# Minibinder variants against a bacterial redoxin domain protein

A proline in a Cys-Pro-Val-Cys motif marked the binding site on the target, a bacterial redoxin domain protein. All structures were computed, and changes in binding were judged from those predictions rather than by experiment.

Target sequence: MAFRKQTPLPAPGTLAPGFRLAALDGGEVTLTELTEHGPVLLAFFKISCPVCQLTMPYLERLHRQGGLRVYGISQNDAEDTREFNRHFGVTFPTLLDSEDSGFPASNAYALSSVPTMFLVSADGTLERVIEGWNRIDMAALGDRAGMILFHAQDNVPAWKAG

Starting minibinder (89 residues): RRKRMWILEAADLRLMALPRKDGSVEVSVLQKDPRDGQWFNPAYEVVISSREEVERQMADLRERFRGAPGAPALRELERRIYEILGLEQ

The predicted pose of the binder on its target:
Amino acid sequence: MAFRKQTPLPAPGTLAPGFRLAALDGGEVTLTELTEHGPVLLAFFKISCPVCQLTMPYLERLHRQGGLRVYGISQNDAEDTREFNRHFGVTFPTLLDSEDSGFPASNAYALSSVPTMFLVSADGTLERVIEGWNRIDMAALGDRAGMILFHAQDNVPAWKAG
Amino acid sequence: RRKRMWILEAADLRLMALPRKDGSVEVSVLQKDPRDGQWFNPAYEVVISSREEVERQMADLRERFRGAPGAPALRELERRIYEILGLEQ
């Protein structure tokens, strides 16, 4: 688990902390490289987190629709993350912020829980910060992506803390 | 090796055991809400590092989920926890 900090999460309107993280598929990725291609949703998670597991299918819907780029940031190692993604049908690209590396991105973003998601604008500023699961915030991500995220038959909770 | 993430869905339960680098195991049990049945809610999370803790936590789990349709699968979870920890049952 990432080290907890006393500082609050970065606020909308401020610069998103930078990072350089290994990608699940190899190589390294920086935040600047991601934002050069437009806005990106960063979704911090760990595989044992039940609220993360709840959230994954809906992040996957955003990814497959394509109107908003989604990158997962896993706090677990590559092998476990790969198995988790396979089990839960996750195909969005995933970066690694594990204990072996000292959780550099989780610490820079001052996380105290997962899932926590950051919508970063192309200029590197935080547009939206979402802690845990929140149905209204998830629907707003859908709107941002140009889609209605929830189907009529979806029965999701209004709110779950991470 | 057998020291990777293990997950099993059995009826109303989702069981997970995740080996940690320090030799302990992170365990979670989620349960479907019987009213809607659409997703698994968090019900139990613990880190276990010794036989004594396995015995204690498995007793608590069996009591907590007594009567749940998925409760028989707790035997498989226990077996996997012992395997991850390198202990004999």

Each design was made from the best one so far, called the parent, and compared with it.

1. The binder received tyrosine in place of Arg14, a second-strand residue that lay against the target's Phe88. The predicted effect was negative, and the start remained the parent. The tyrosine reached both His87 and Phe88, so the contacts did not explain the loss.

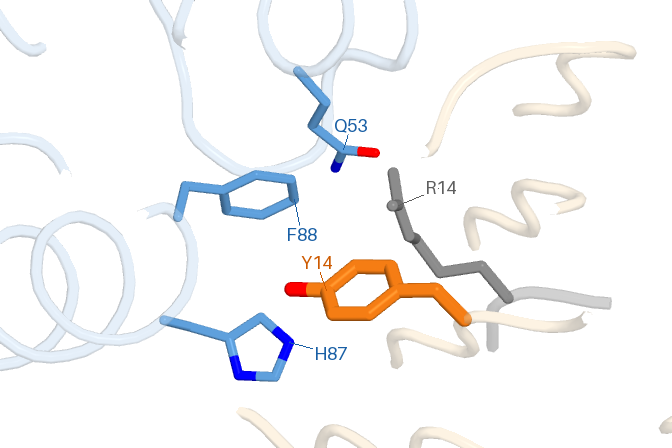
Tyrosine in place of Arg14 near target Gln53, His87 and Phe88, with the old side chain gray, the new one orange and target residues blue. Only one of the repeated predictions is pictured each time, with dashes for its possible hydrogen bonds; some don't hold up in repeat predictions, and the text doesn't count them.

2. This design combined arginine in place of Glu9, phenylalanine in place of Met16 and arginine in place of Lys21. On the target, Glu9 had grazed His87, Met16 had covered Ile47 and Ser48, and Lys21 had paired with Asp100. The set was expected to reduce affinity sharply. No reliable binding pose emerged; a rigid ring may have fitted poorly at position 16, though that mutation was not isolated.

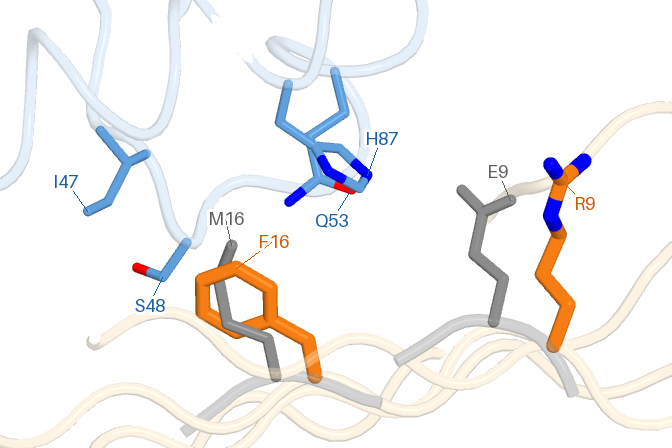
Phenylalanine in place of Met16 and arginine in place of Glu9, with target Ile47, Ser48, Gln53 and His87.

3. Tryptophan went in place of Leu30, which rested on the target's Pro50 and Gln53 from the third strand. The design was predicted to bind far more weakly. It could not be placed with confidence, suggesting that the indole was too bulky.

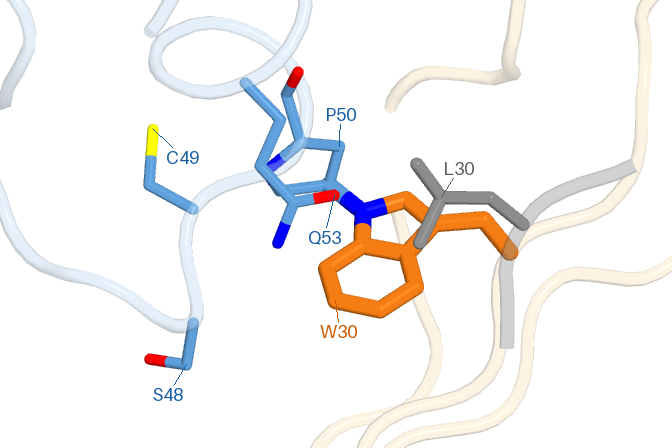
Tryptophan in place of Leu30, with target Ser48, Cys49, Pro50 and Gln53.

4. Lysine was put in place of Arg4, a loop residue salt-bridged to the target's Asp77, Glu79 and Asp80. The mutation was predicted to be neutral and was not kept. Lysine held only Glu79, so the other bridges apparently added little.

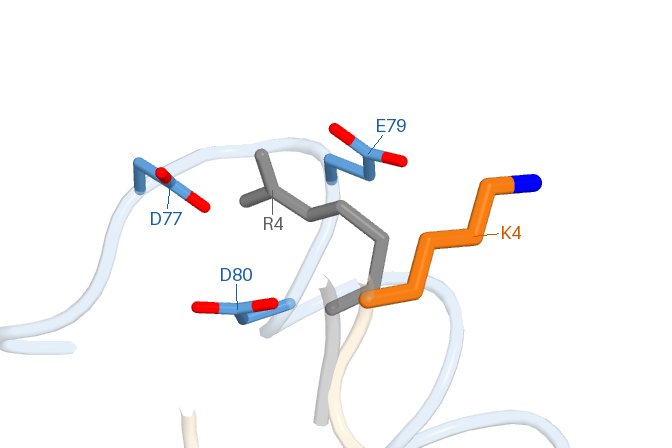
Lysine in place of Arg4, with target Asp77, Glu79 and Asp80.

5. Tyrosine in place of Arg4 removed the charge facing the same acidic patch. Predicted binding was about unchanged, and the parent stayed. The ring only brushed Glu79 and Asp80; exposed salt bridges often contribute little because water competes for the charges.

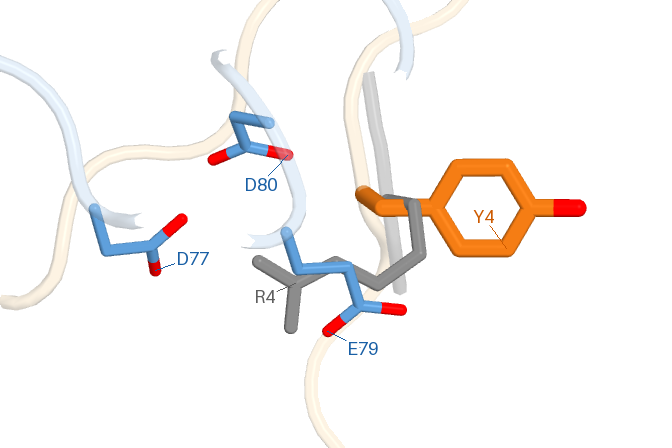
Tyrosine in place of Arg4, with target Asp77, Glu79 and Asp80.

6. Another binder loop took tyrosine in place of Lys21, the salt-bridge partner of the target's Asp100. This was expected neither to help nor to hurt, and was set aside. Tyrosine leaned on Glu99 instead, perhaps trading one modest contact for another.

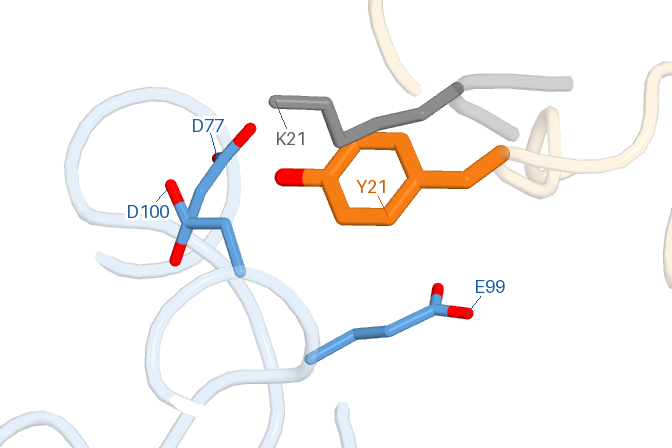
Tyrosine in place of Lys21, with target Asp77, Glu99 and Asp100.

7. The third strand received threonine in place of Ser28, which had only just reached the target's Ser48. The mutation was predicted to be beneficial, and this design became the parent. Threonine lightly touched Ser48 and Pro50, while binder Met5 gained contact with Asp80. Being β-branched, threonine may have steadied the strand.

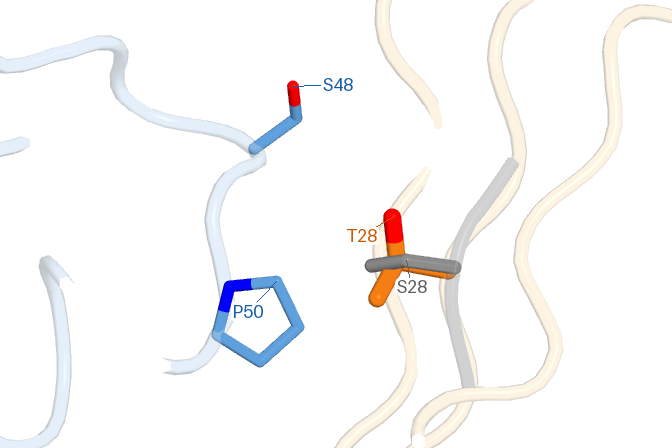
Threonine in place of Ser28, with target Ser48 and Pro50.

8. The binder's loops took leucine in place of Asp36, proline in place of Tyr44 and methionine in place of Glu45. Asp36 had met the target's Asn155 and Glu45 its Pro50, while Tyr44 had no lasting partner. The design was predicted to bind more tightly, and all three mutations were carried forward. Leu36 kept Asn155, and Met45 and Thr28 both settled against Ser48 and Pro50, although Met5 lost Asp80 and Arg4 exchanged a bridge to Glu79 for one to Asp80. Nonpolar cover around Pro50 or a stiffer loop could have been responsible.

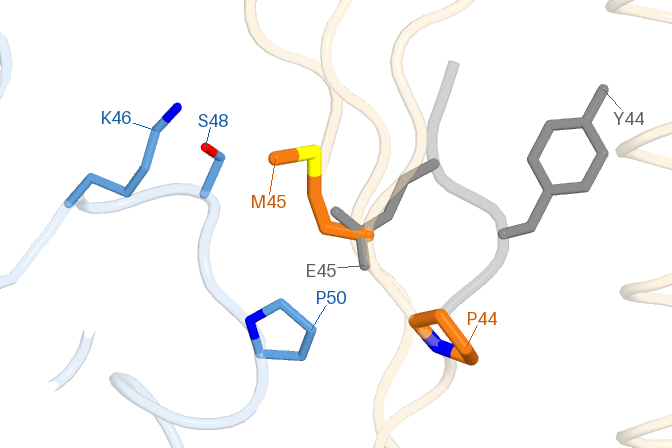
Methionine in place of Glu45 and proline in place of Tyr44, with target Lys46, Ser48 and Pro50.

9. Tyrosine in place of Ile7 came with alanine in place of Asn41. First-strand Ile7 had lain on the target's His87 and Phe88, whereas loop residue Asn41 had no steady contact in this parent. The pair was expected to enhance affinity greatly, giving a new parent. Tyr7 kept the same partners, and Ala41 skimmed Pro50 and Leu54. Binder Arg4 regained Glu79 and Met5 its backbone hydrogen bond to Asp80, while Arg14 and Pro42 lost contacts. An aromatic ring plausibly suited the target's rings, and alanine its nonpolar neighbours, but their shares could not be separated.

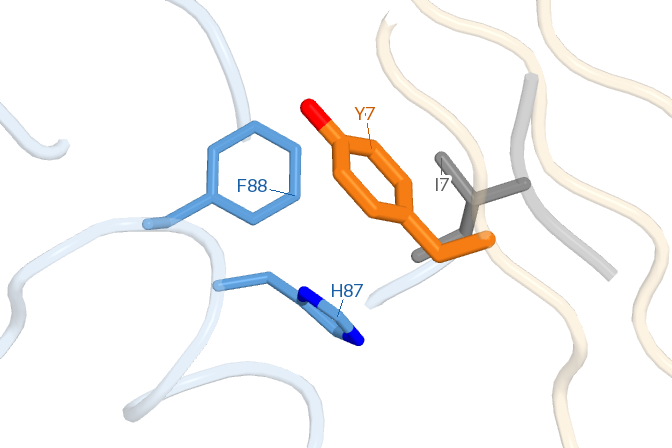
Tyrosine in place of Ile7, with target His87 and Phe88.

10. Glutamine went in place of Met16, which now nestled against the target's Ile47, Ser48 and Phe84. The predicted effect was strongly negative. No dependable complex was modelled. As the two side chains are similar in size, the likely cause was a polar amide on a largely hydrophobic patch.

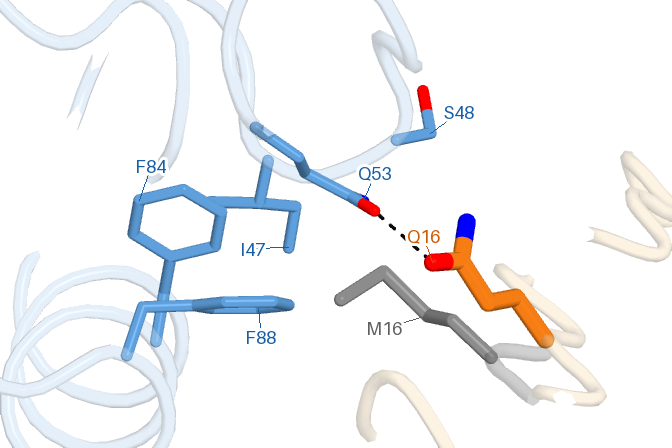
Glutamine in place of Met16, with target Ile47, Ser48, Gln53, Phe84 and Phe88.

11. This design carried lysine in place of Met5 and tyrosine in place of Met45. Loop residue Met5 had contacted the target's Ile47, Asp80, Glu83 and Phe84, and Met45 its Ser48. Together they were expected to hurt considerably. Lys5 formed a salt bridge with Glu83 and Tyr45 reached Lys46, but both position 5 and Met16 lost the target's Phe84. The new charge pair probably could not repay the lost hydrophobic packing.

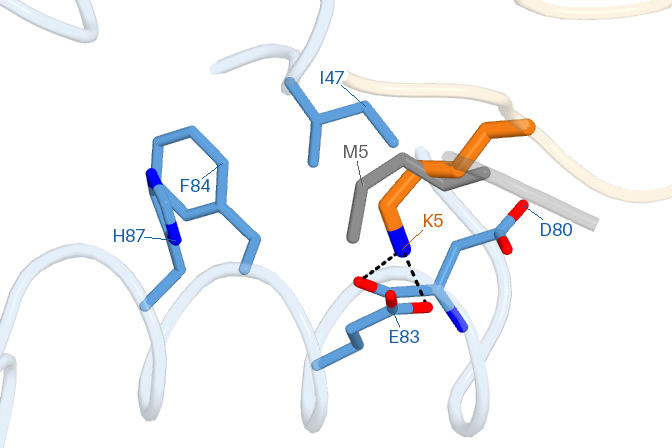
Lysine in place of Met5, with target Ile47, Asp80, Glu83, Phe84 and His87.

12. Tyrosine in place of Arg4 was paired with glutamate in place of Phe40. Arg4 had bridged to the acidic patch, and fourth-strand Phe40 had grazed the target's Leu54. Much weaker binding was predicted. Tyr4 lay on Glu79, Glu40 still grazed Leu54, and Met5 lost its packing against Asp80. Tyr4 alone had been neutral in an earlier parent, so suspicion fell on Glu40, which may have unsettled the binder's fold.

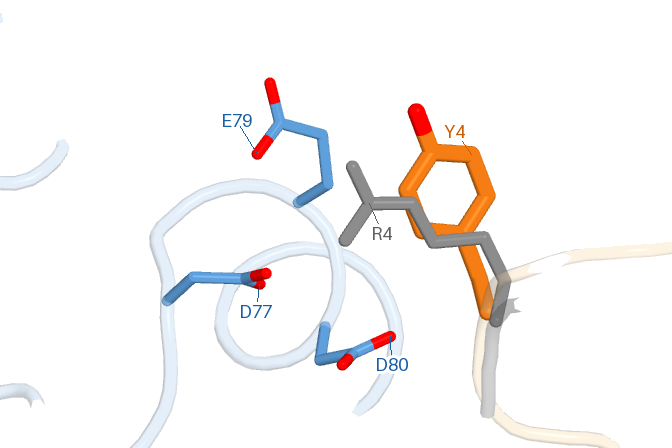
Tyrosine in place of Arg4, with target Asp77, Glu79 and Asp80.

13. The third strand took glycine in place of Glu26 and methionine in place of Leu30. Glu26 had hydrogen-bonded to the target's Ser48, and Leu30 had sat on Pro50, Gln53 and Leu54. The combination was predicted to be highly deleterious. Its pose was uncertain. Glycine removed a bonding side chain and may have loosened the strand, though methionine could also have contributed.

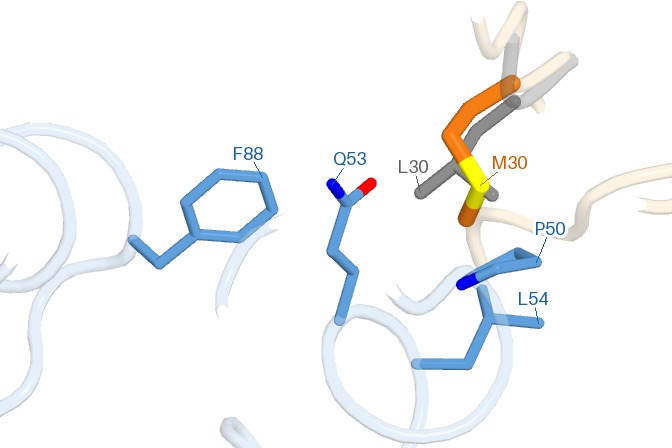
Methionine in place of Leu30, overlaid on the parent's pose, with target Pro50, Gln53, Leu54 and Phe88.

14. The mutations were lysine in place of Met16, arginine in place of Glu26 and isoleucine in place of Ala41. On the target, Met16 had covered Ile47, Ser48 and Phe84, Glu26 had bonded to Ser48, and Ala41 had skimmed Pro50 and Leu54. They were expected to reduce affinity severely. No convincing arrangement was found, possibly because the new positive charges faced hydrophobic surface near the target's Lys46.

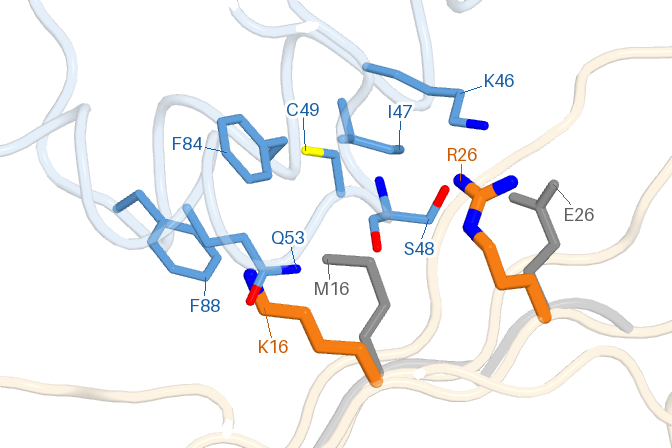
Lysine in place of Met16 and arginine in place of Glu26, overlaid on the parent's pose, with target Lys46, Ile47, Ser48, Cys49, Gln53, Phe84 and Phe88.

15. The binder received tyrosine in place of Arg4, asparagine in place of Tyr7 and histidine in place of Thr28. Arg4 had engaged the target's acidic patch and Tyr7 its His87 and Phe88; Thr28 had touched Pro50 and hydrogen-bonded to the Ser48 backbone. The predicted effect was large and negative. The binder had no trustworthy placement, perhaps through lost aromatic packing or crowding by histidine.

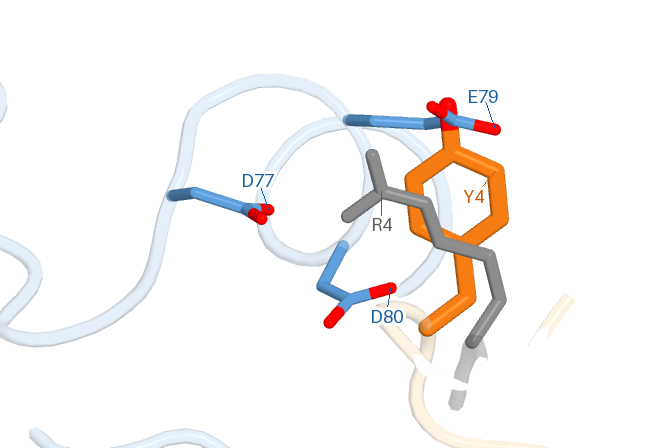
Tyrosine in place of Arg4, overlaid on the parent's pose, with target Asp77, Glu79 and Asp80.

16. Glutamate in place of Arg4 and phenylalanine in place of Met5 altered the loop that spanned the target's acidic patch, Ile47, Glu83 and Phe84. This design was predicted to bind much more weakly. Glu4 made no stable contact, whereas Phe5 kept methionine's partners and added His87 but lacked the backbone hydrogen bond to Asp80. Charge repulsion, a shifted loop or both may have been at work.

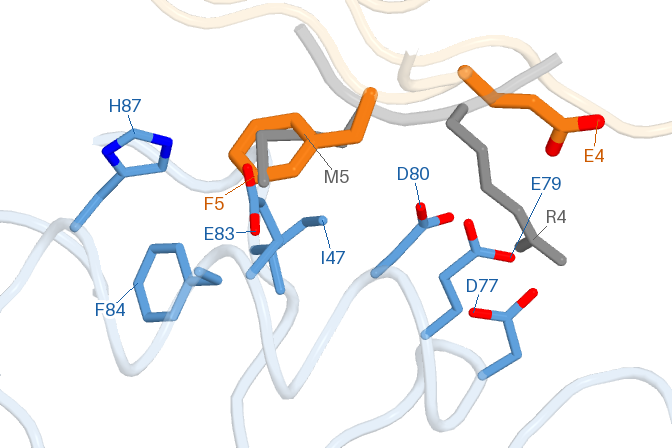
Phenylalanine in place of Met5 and glutamate in place of Arg4, with target Ile47, Asp77, Glu79, Asp80, Glu83, Phe84 and His87.

17. Phenylalanine in place of Met5 was joined by tryptophan in place of Leu30 and glutamate in place of Met45. The old residues had packed around the target's Ile47 and Phe84, Pro50, and Ser48, respectively. The set was expected to hurt badly. No pose was reliable, as with Trp30 alone in design 3, so crowding there may have sufficed.

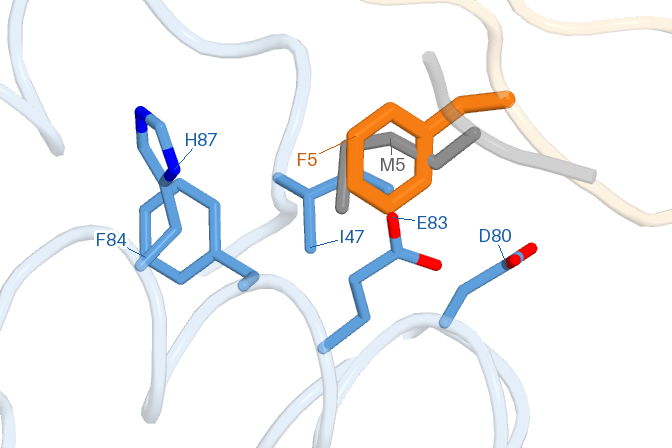
Phenylalanine in place of Met5, with target Ile47, Asp80, Glu83, Phe84 and His87.

Design 9 was the best overall and was predicted to bind far more tightly than the start. It differed from the start by Tyr7, Thr28, Leu36, Ala41, Pro44 and Met45, and its interface was modelled with confidence.

Final sequence: RRKRMWYLEAADLRLMALPRKDGSVEVTVLQKDPRLGQWFAPAPMVVISSREEVERQMADLRERFRGAPGAPALRELERRIYEILGLEQ

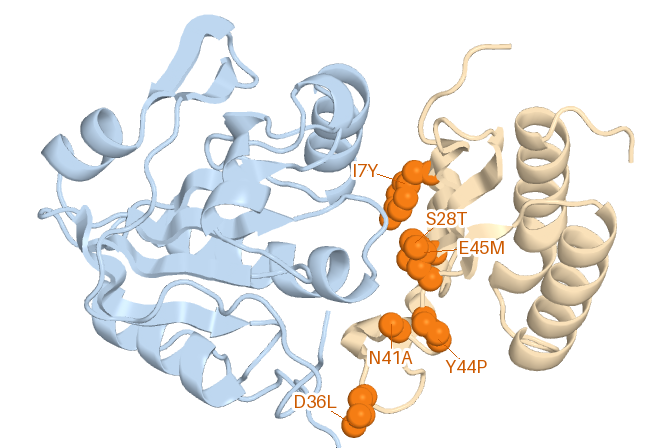
The whole final complex, with the target pale blue, the binder pale orange and side chains that differ from the start as orange spheres.

The predictions favored nonpolar cover of the target's Ile47 and Phe84 by binder Met5 and Met16. Along the target's Ser48 to Pro50 loop, they favored hydrogen-bonding Glu26, compact Thr28 and medium-sized Leu30. Tyr7 against the target's His87 and Phe88, small Ala41 and nonpolar Met45 belonged to favorable combinations, though none was tested alone. Binder positions 4 and 21 tolerated losing their positive charge in the starting design. The clearest things to avoid were a polar side chain at 16, tryptophan at 30 and, less severely, tyrosine at 14. Combined mutations also argued against acids at 4 and 40, lysine at 5, asparagine at 7, histidine at 28 and replacing Glu26.